# Reading a nanobody interface on YigI

A leucine on a loop stands out at this site on YigI, a medium/long-chain acyl-CoA thioesterase from Gammaproteobacteria, because the rest of the site lies on strands. The binder is a 119-residue nanobody.

Target sequence: MSKLASLGYTLCEDMQGFSAIAGPYYEKTELGVVTRALEITEQHLNPQGVVHGGVSLAMMDFVIYRAIGDELTHDKQFATIQLNTNFLAAVKLGDVVYGRGRIQRSTRSVIFAEGELYTETRSTMQGTGIWKVLGSK

Starting nanobody: EVQLVESGGGLVQAGGSLRLSCAASGFTLRIVVSGWYRQAPGKQRVVVASINRKGKIEYPDSVKGRFTISRDNAKNTVYLQMNSLKPEDTAVYYCAKLQIIGVRAKFHWGQGTQVTVSS

Co-folded model of the target and the binder:
């Protein structure tokens, strides 16, 4: 049983393909607010035994995308136009990394959004970006 | 830090009513949702009412029409009016508040108050 399952997290939907490889990502809803999480295992490490920066980038993109869906209930697809990030602190084997995102501004064609990744003790990444609104799924 | 204190629990006969209160003290900025959870023996803690900053209220079907959440912002207090109580409502009831700072969410719990509904 994963550390996240013992904390009340459940596997996110559609953990297939790259998301399953870069993740798997878990989520927990409390009072209507969703937090997502990743347990760092050996699959997330580079050859030097530290967390690959791409792991954090992939998680940030996932977290923000799902937060956009949470806030804009139903049905549209979104595509990443831009994601800028700052790596704020190291992430280590065995860490649980949490993530949340929120919409800054939503228009008919584009969404400006932000996210943060963090452990129990500190922020590990901040991100901002732009997503294109695609038509109906 | 946010501190939550529940009161109003006790023993009541089936069909009766109770009103729970949850007073919040300490630093309460950016509380965006308040709610009530309950935990029956051997079961997971589950939500039974929530109210957000804009006043949107949600209930699960099991208590809808019987439970009413309300708040008094001047007193930093949230209430749960429980009517037509059934033995299956027996549980420890917890007040919960969700704080958002930036993009992070912090969840605050009270200590819980016992509600026992006798048949």
């Amino acid at each position: 049983m994963s550390k996240l399952a013992s904390l009340g997290y459940t596997l996110c939907e559609d953990m297939q393909g790259f998301s399953a490889i870069a993740g798997p990502y878990y989520e927990k809803t409390e009072l209507g607010v969703v937090t997502r999480a990743l347990e760092i295992t050996e699959q997330h490490l580079n050859p030097q035994g530290v967390v690959h920066g791409g792991v954090s980038l992939a998680m940030m993109d996932f977290v923000i995308y799902r937060a956009i869906g949470d806030e804009l209930t139903h049905d549209k697809q979104f595509a990443t136009i831009q994601l800028n990030t700052n790596f704020l602190a190291a992430v280590k084997l065995g860490d649980v990394v949490y993530g949340r995102g929120r919409i800054q501004r939503s228009t008919r064609s584009v969404i400006f959004a932000e996210g943060e990744l963090y452990t129990e003790t500190r922020s590990t990444m901040q991100g901002t970006g732009i997503w294109k609104v695609l038509g109906s799924k | 830090e946010v501190q939550l204190v529940e009161s109003g629990g006790g023993l009541v006969q089936a069909g009766g009513s109770l009103r729970l209160s949850c007073a919040a003290s300490g630093f309460t900025l950016r509380i965006v949702v308040s709610g009530w959870y309950r935990q029956a023996p051997g079961k997971q803690r589950v939500v039974v009412a929530s109210i957000n900053r804009k006043g949107k209220i949600e209930y699960p079907d099991s208590v809808k029409g019987r439970f009413t959440i309300s708040r008094d912002n001047a007193k930093n207090t949230v209430y749960l009016q429980m009517n037509s109580l059934k033995p299956e409502d027996t549980a420890v009831y917890y007040c919960a508040k969700l704080q958002i700072i930036g993009v992070r969410a912090k969840f605050h719990w009270g200590q819980g108050t016992q509600v026992t509904v006798s048949s």

Every structure and change in binding here is computed, not measured. Numbering runs sequentially along each chain rather than by an antibody scheme. Each candidate is made from, and compared with, the best design so far, called the parent sequence.

At the start, that leucine, target L31, touches binder V33 in CDR1, Y37 in the framework, and L98 and F107 in CDR3. Binder residues 103 to 105, also in CDR3, lie against the target's strands.

## CDR3 along the strands

Q: Binder A105 rests against target R100. True or false: the A105Q candidate is predicted to bind less tightly than the parent sequence.

A: True, far less tightly. No reliable pose emerges, so there are no new contacts to inspect. Glutamine may need more room than alanine's methyl group occupies.

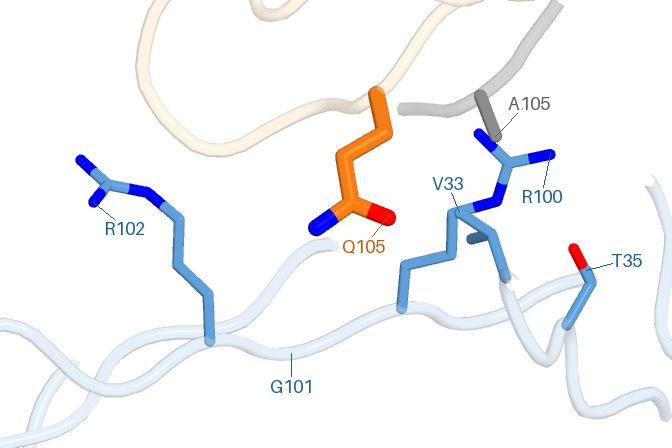
A105Q near target V33, T35 and R100, with the old side chain gray, the new one orange and target residues blue. In every panel, a dashed line is a polar contact in that particular model; the discussion ignores those that don't recur across predictions.

Q: Binder V33 touches target L31, and binder A105 touches target R100. Do V33M and A105D together make a better predicted binder?

A: No, a much worse one, with no dependable placement on the target. Aspartate might seem a natural partner for arginine, but both replacements add bulk at existing contacts, and either could be responsible.

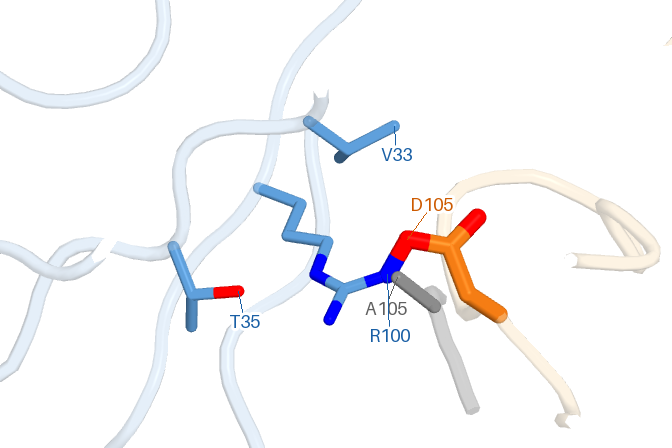
A105D beside target V33, T35 and R100.

Q: Binder R104 forms a salt bridge with target E116 and lies against Y118 and S123. True or false: R104G is expected to outperform the parent sequence.

A: False, it is expected to fall far short, and its pose is uncertain. Glycine offers neither charge nor a side chain for packing, and it may also loosen the loop.

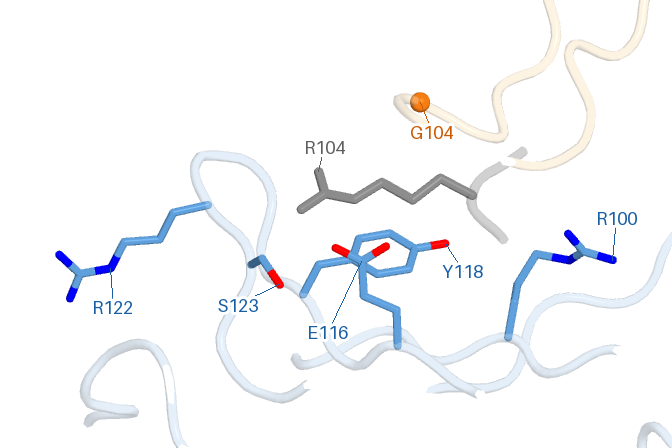
R104G laid onto the parent sequence's pose, near target E116, Y118 and S123.

Q: Binder V103 makes a backbone hydrogen bond to target R100 and touches R102, E114, G115 and E116. In what direction, if any, does V103L move predicted binding?

A: Sharply upward, and V103L joins the parent sequence. Leucine keeps those contacts, adding packing against target R100 and a backbone hydrogen bond to E116. Binder A105 also gains a backbone hydrogen bond to target Y118. Leucine branches farther from the backbone than valine does, which may let this stretch settle against the strands.

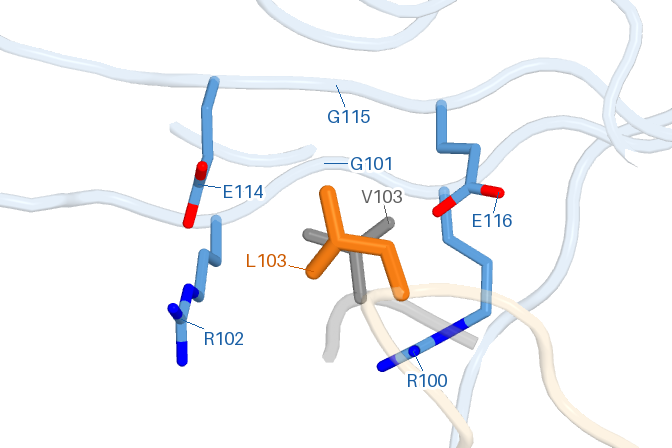
V103L among target R100, R102, E114, G115 and E116.

Q: Binder A105 now has that backbone bond to target Y118. True or false: A105T weakens modelled binding.

A: True, and greatly. Threonine touches target R100, but the bond to Y118 disappears. Its branched side chain may push the backbone out of position.

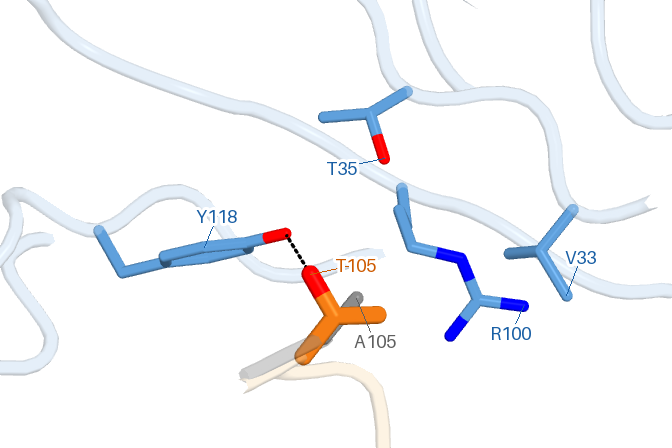
A105T near target V33, T35, R100 and Y118.

## CDR1 and the length of CDR3

Q: Binder V32, in CDR1, has no lasting contact with the target. Does V32I improve predicted binding?

A: No, it is about the same, so valine stays. Isoleucine makes no lasting contact either, which probably explains why its extra carbon matters little.

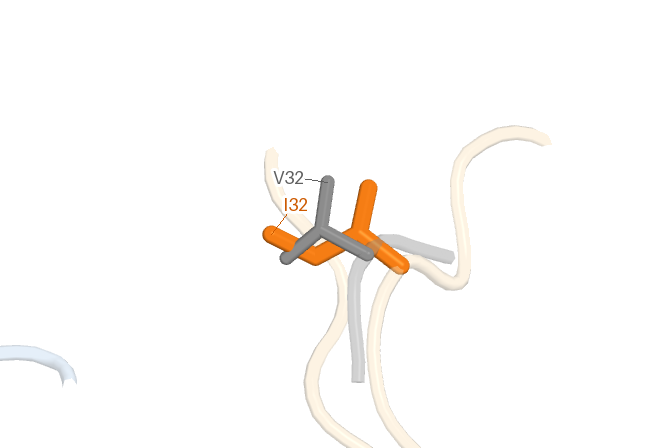
V32I, with no target residue close enough to draw.

Q: Back in CDR3, A105I puts a hydrophobic side chain on the residue whose backbone bonds to target Y118. True or false: this candidate is predicted to beat the parent sequence.

A: False, it trails by a wide margin. Isoleucine reaches target V33 and R100 but loses the backbone bond. Polar and hydrophobic replacements both fare poorly here, suggesting that size matters more than polarity.

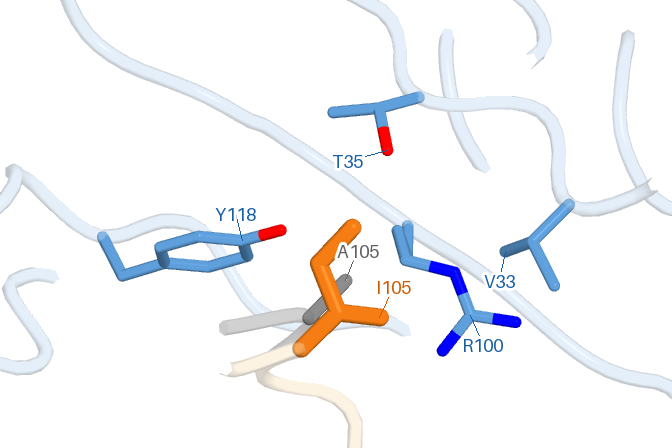
A105I near target V33, T35, R100 and Y118.

Q: Binder F107 lies against target E30 and L31. Which way, if at all, does F107I shift computed binding?

A: Upward, and F107I is carried forward. Isoleucine touches the same residues, so the contacts alone do not explain the gain. A compact aliphatic group may fit beside the target's leucine better than a flat ring does.

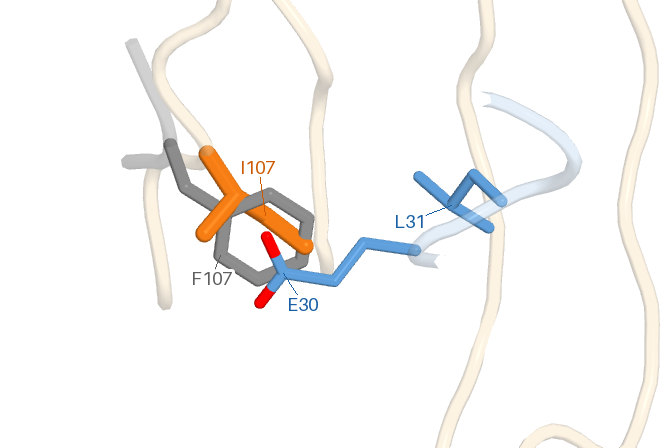
F107I beside target E30 and L31.

Q: Binder I101, in CDR3, only grazes target E116. True or false: I101R is expected to bind less tightly than the parent sequence.

A: True, predicted binding weakens. Arginine finds no stable partner despite the nearby glutamate, although binder L103 gains contact with target G101. These contacts leave the decline unexplained.

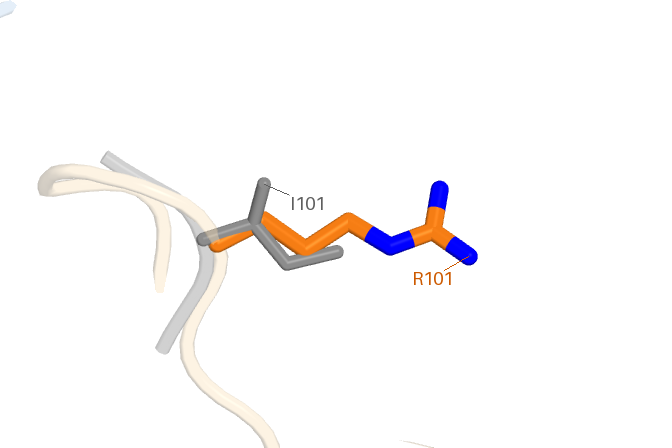
I101R, with no target residue near enough to show.

Q: Binder L103 makes backbone hydrogen bonds to target R100 and E116 and nestles among those residues, R102, E114 and G115. Does L103H make a better predicted binder?

A: No, a far worse one. Histidine loses the bond to target E116 and trades contact with R102 for G101. Binder L98 gains contact with target E30, but binder R104 stops packing against E116, and binder A105 loses its bond to Y118. The rigid, polar ring seems to unseat the neighbouring stretch.

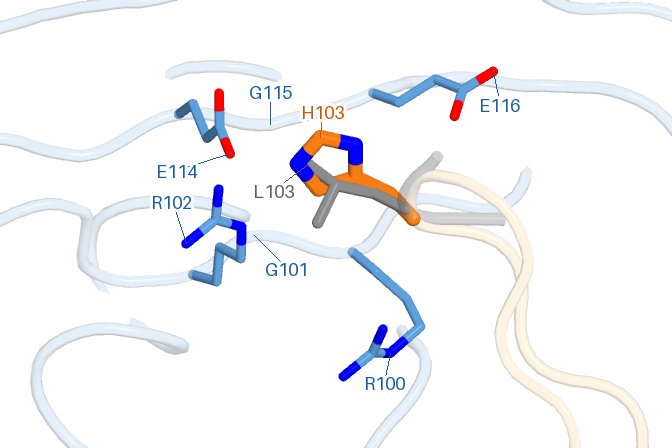
L103H among target R100, G101, R102, E114 and E116.

Q: Binder I107 touches target E30 and L31. True or false: I107P is modelled to outperform the parent sequence.

A: False, it does much worse. Proline keeps target E30 but loses L31, while binder S50 picks up L31 and binder L103 meets target G101. Proline probably reaches too short a distance, and it may distort the backbone.

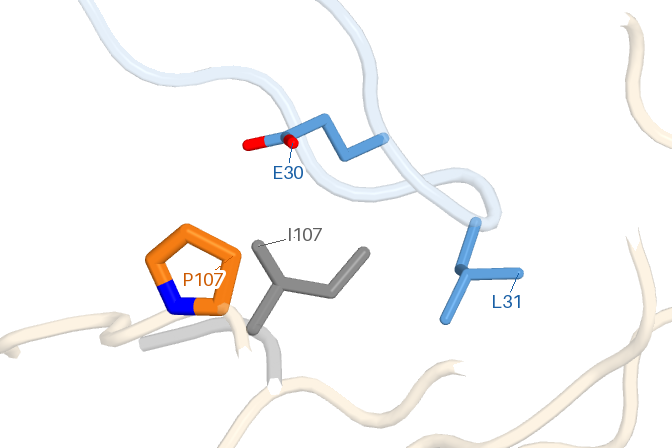
I107P beside target E30 and L31.

Q: Binder R104 pairs with target E116 and touches Y118, to which binder A105 makes its backbone bond. Where do R104S and A105G together take predicted binding?

A: Steeply downward, leaving no trustworthy pose. Lost charge and added flexibility are plausible causes, but this candidate cannot separate the two replacements.

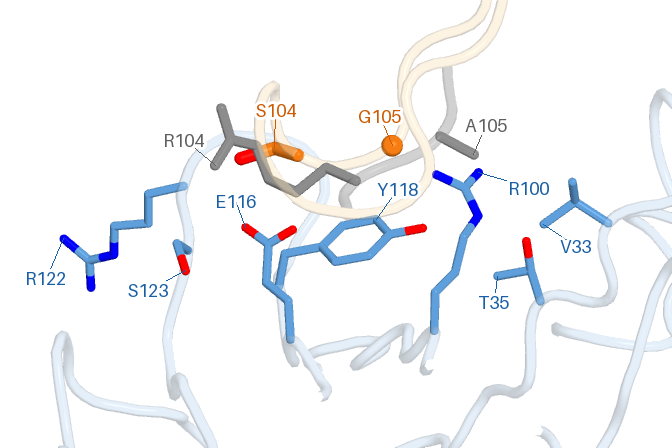
R104S and A105G near target R100, E116, Y118 and S123.

Q: R104N changes only the binder arginine that meets target E116 and Y118. True or false: the candidate is predicted to hold the target less tightly.

A: True, much less tightly. Asparagine still touches target Y118 but loses E116, and binder I107 slips off target L31. New contacts from binder L103 to target G101 and from binder A105 to target R100 do not compensate. Every replacement tried at 104 is shorter and neutral, suggesting a need for arginine's reach and charge.

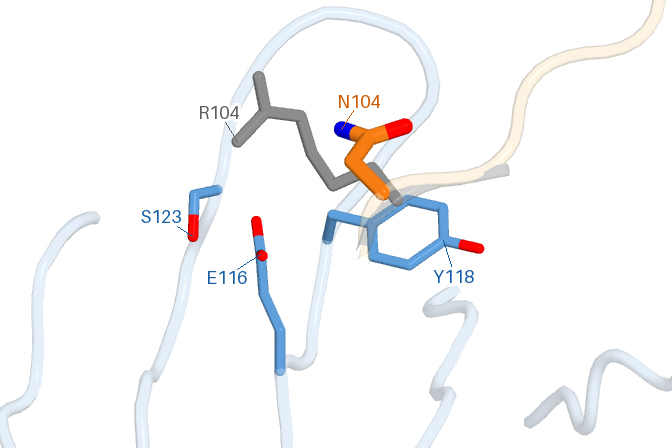
R104N near target E116, Y118 and S123.

## CDR2 and the base of CDR3

Q: Binder R53 and E58, in CDR2, make no persistent contact with the target. Do R53N and E58N together improve computed binding?

A: Yes, and both enter the parent sequence. Neither asparagine settles against the target, though binder L98 gains contact with target E30. The effect may be indirect, and neither replacement can be credited alone.

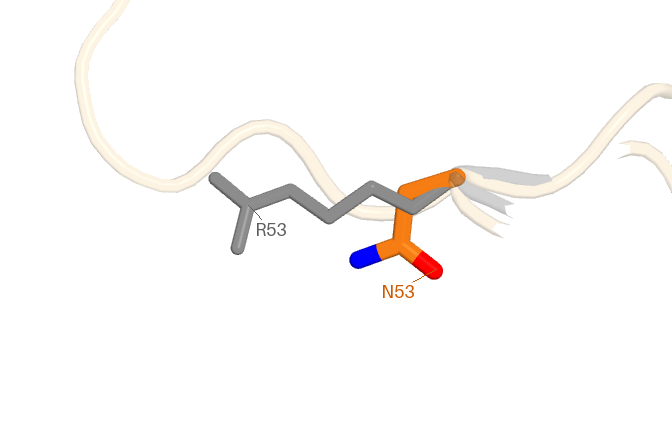
R53N, with no target residue close enough to draw.

Q: Binder L98, at the base of CDR3, now touches target E30 and V33. In what direction, if any, does L98Y move expected binding?

A: Far downward, so leucine stays. Tyrosine hydrogen-bonds to target E30 and touches E30, L31 and V33. Binder L103, R104 and A105 gain contacts with target G101, S123 and R100, respectively, yet binder I107 loses target L31. The large ring may shift CDR3 into a poorer fit despite the added contacts.

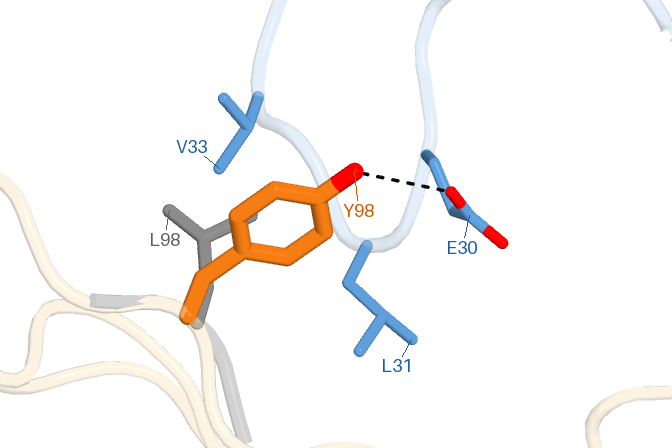
L98Y beside target E30, L31 and V33.

## The whole interface

The best design carries R53N, E58N, V103L and F107I. It has a confidently modelled interface and is predicted to bind far better than the starting nanobody.

Final sequence: EVQLVESGGGLVQAGGSLRLSCAASGFTLRIVVSGWYRQAPGKQRVVVASINNKGKINYPDSVKGRFTISRDNAKNTVYLQMNSLKPEDTAVYYCAKLQIIGLRAKIHWGQGTQVTVSS

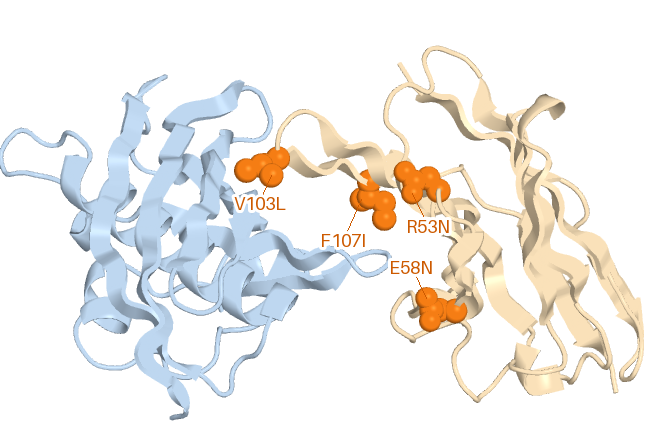
The final complex, with the target pale blue, the binder pale orange and side chains that differ from the start as orange spheres.

Along YigI's strands, the predictions favor a closely seated CDR3. That means leucine at binder position 103, with backbone bonds to target R100 and E116; a long, positive arginine at 104, paired with target E116; and a small alanine at 105, with its backbone bonded to target Y118.

Around target E30, L31 and V33, they favor aliphatic side chains, namely binder L98 and I107. Binder V33 and Y37 also cover target L31, with Y37 bonding to its backbone, though neither is tested alone. Away from the contacts, they favor asparagines at binder 53 and 58 as a pair, and isoleucine over arginine at 101.

The predictions argue against histidine at binder position 103, short neutral residues at 104, extra bulk at 105, proline at 107, and aromatic rings at 98 or 107.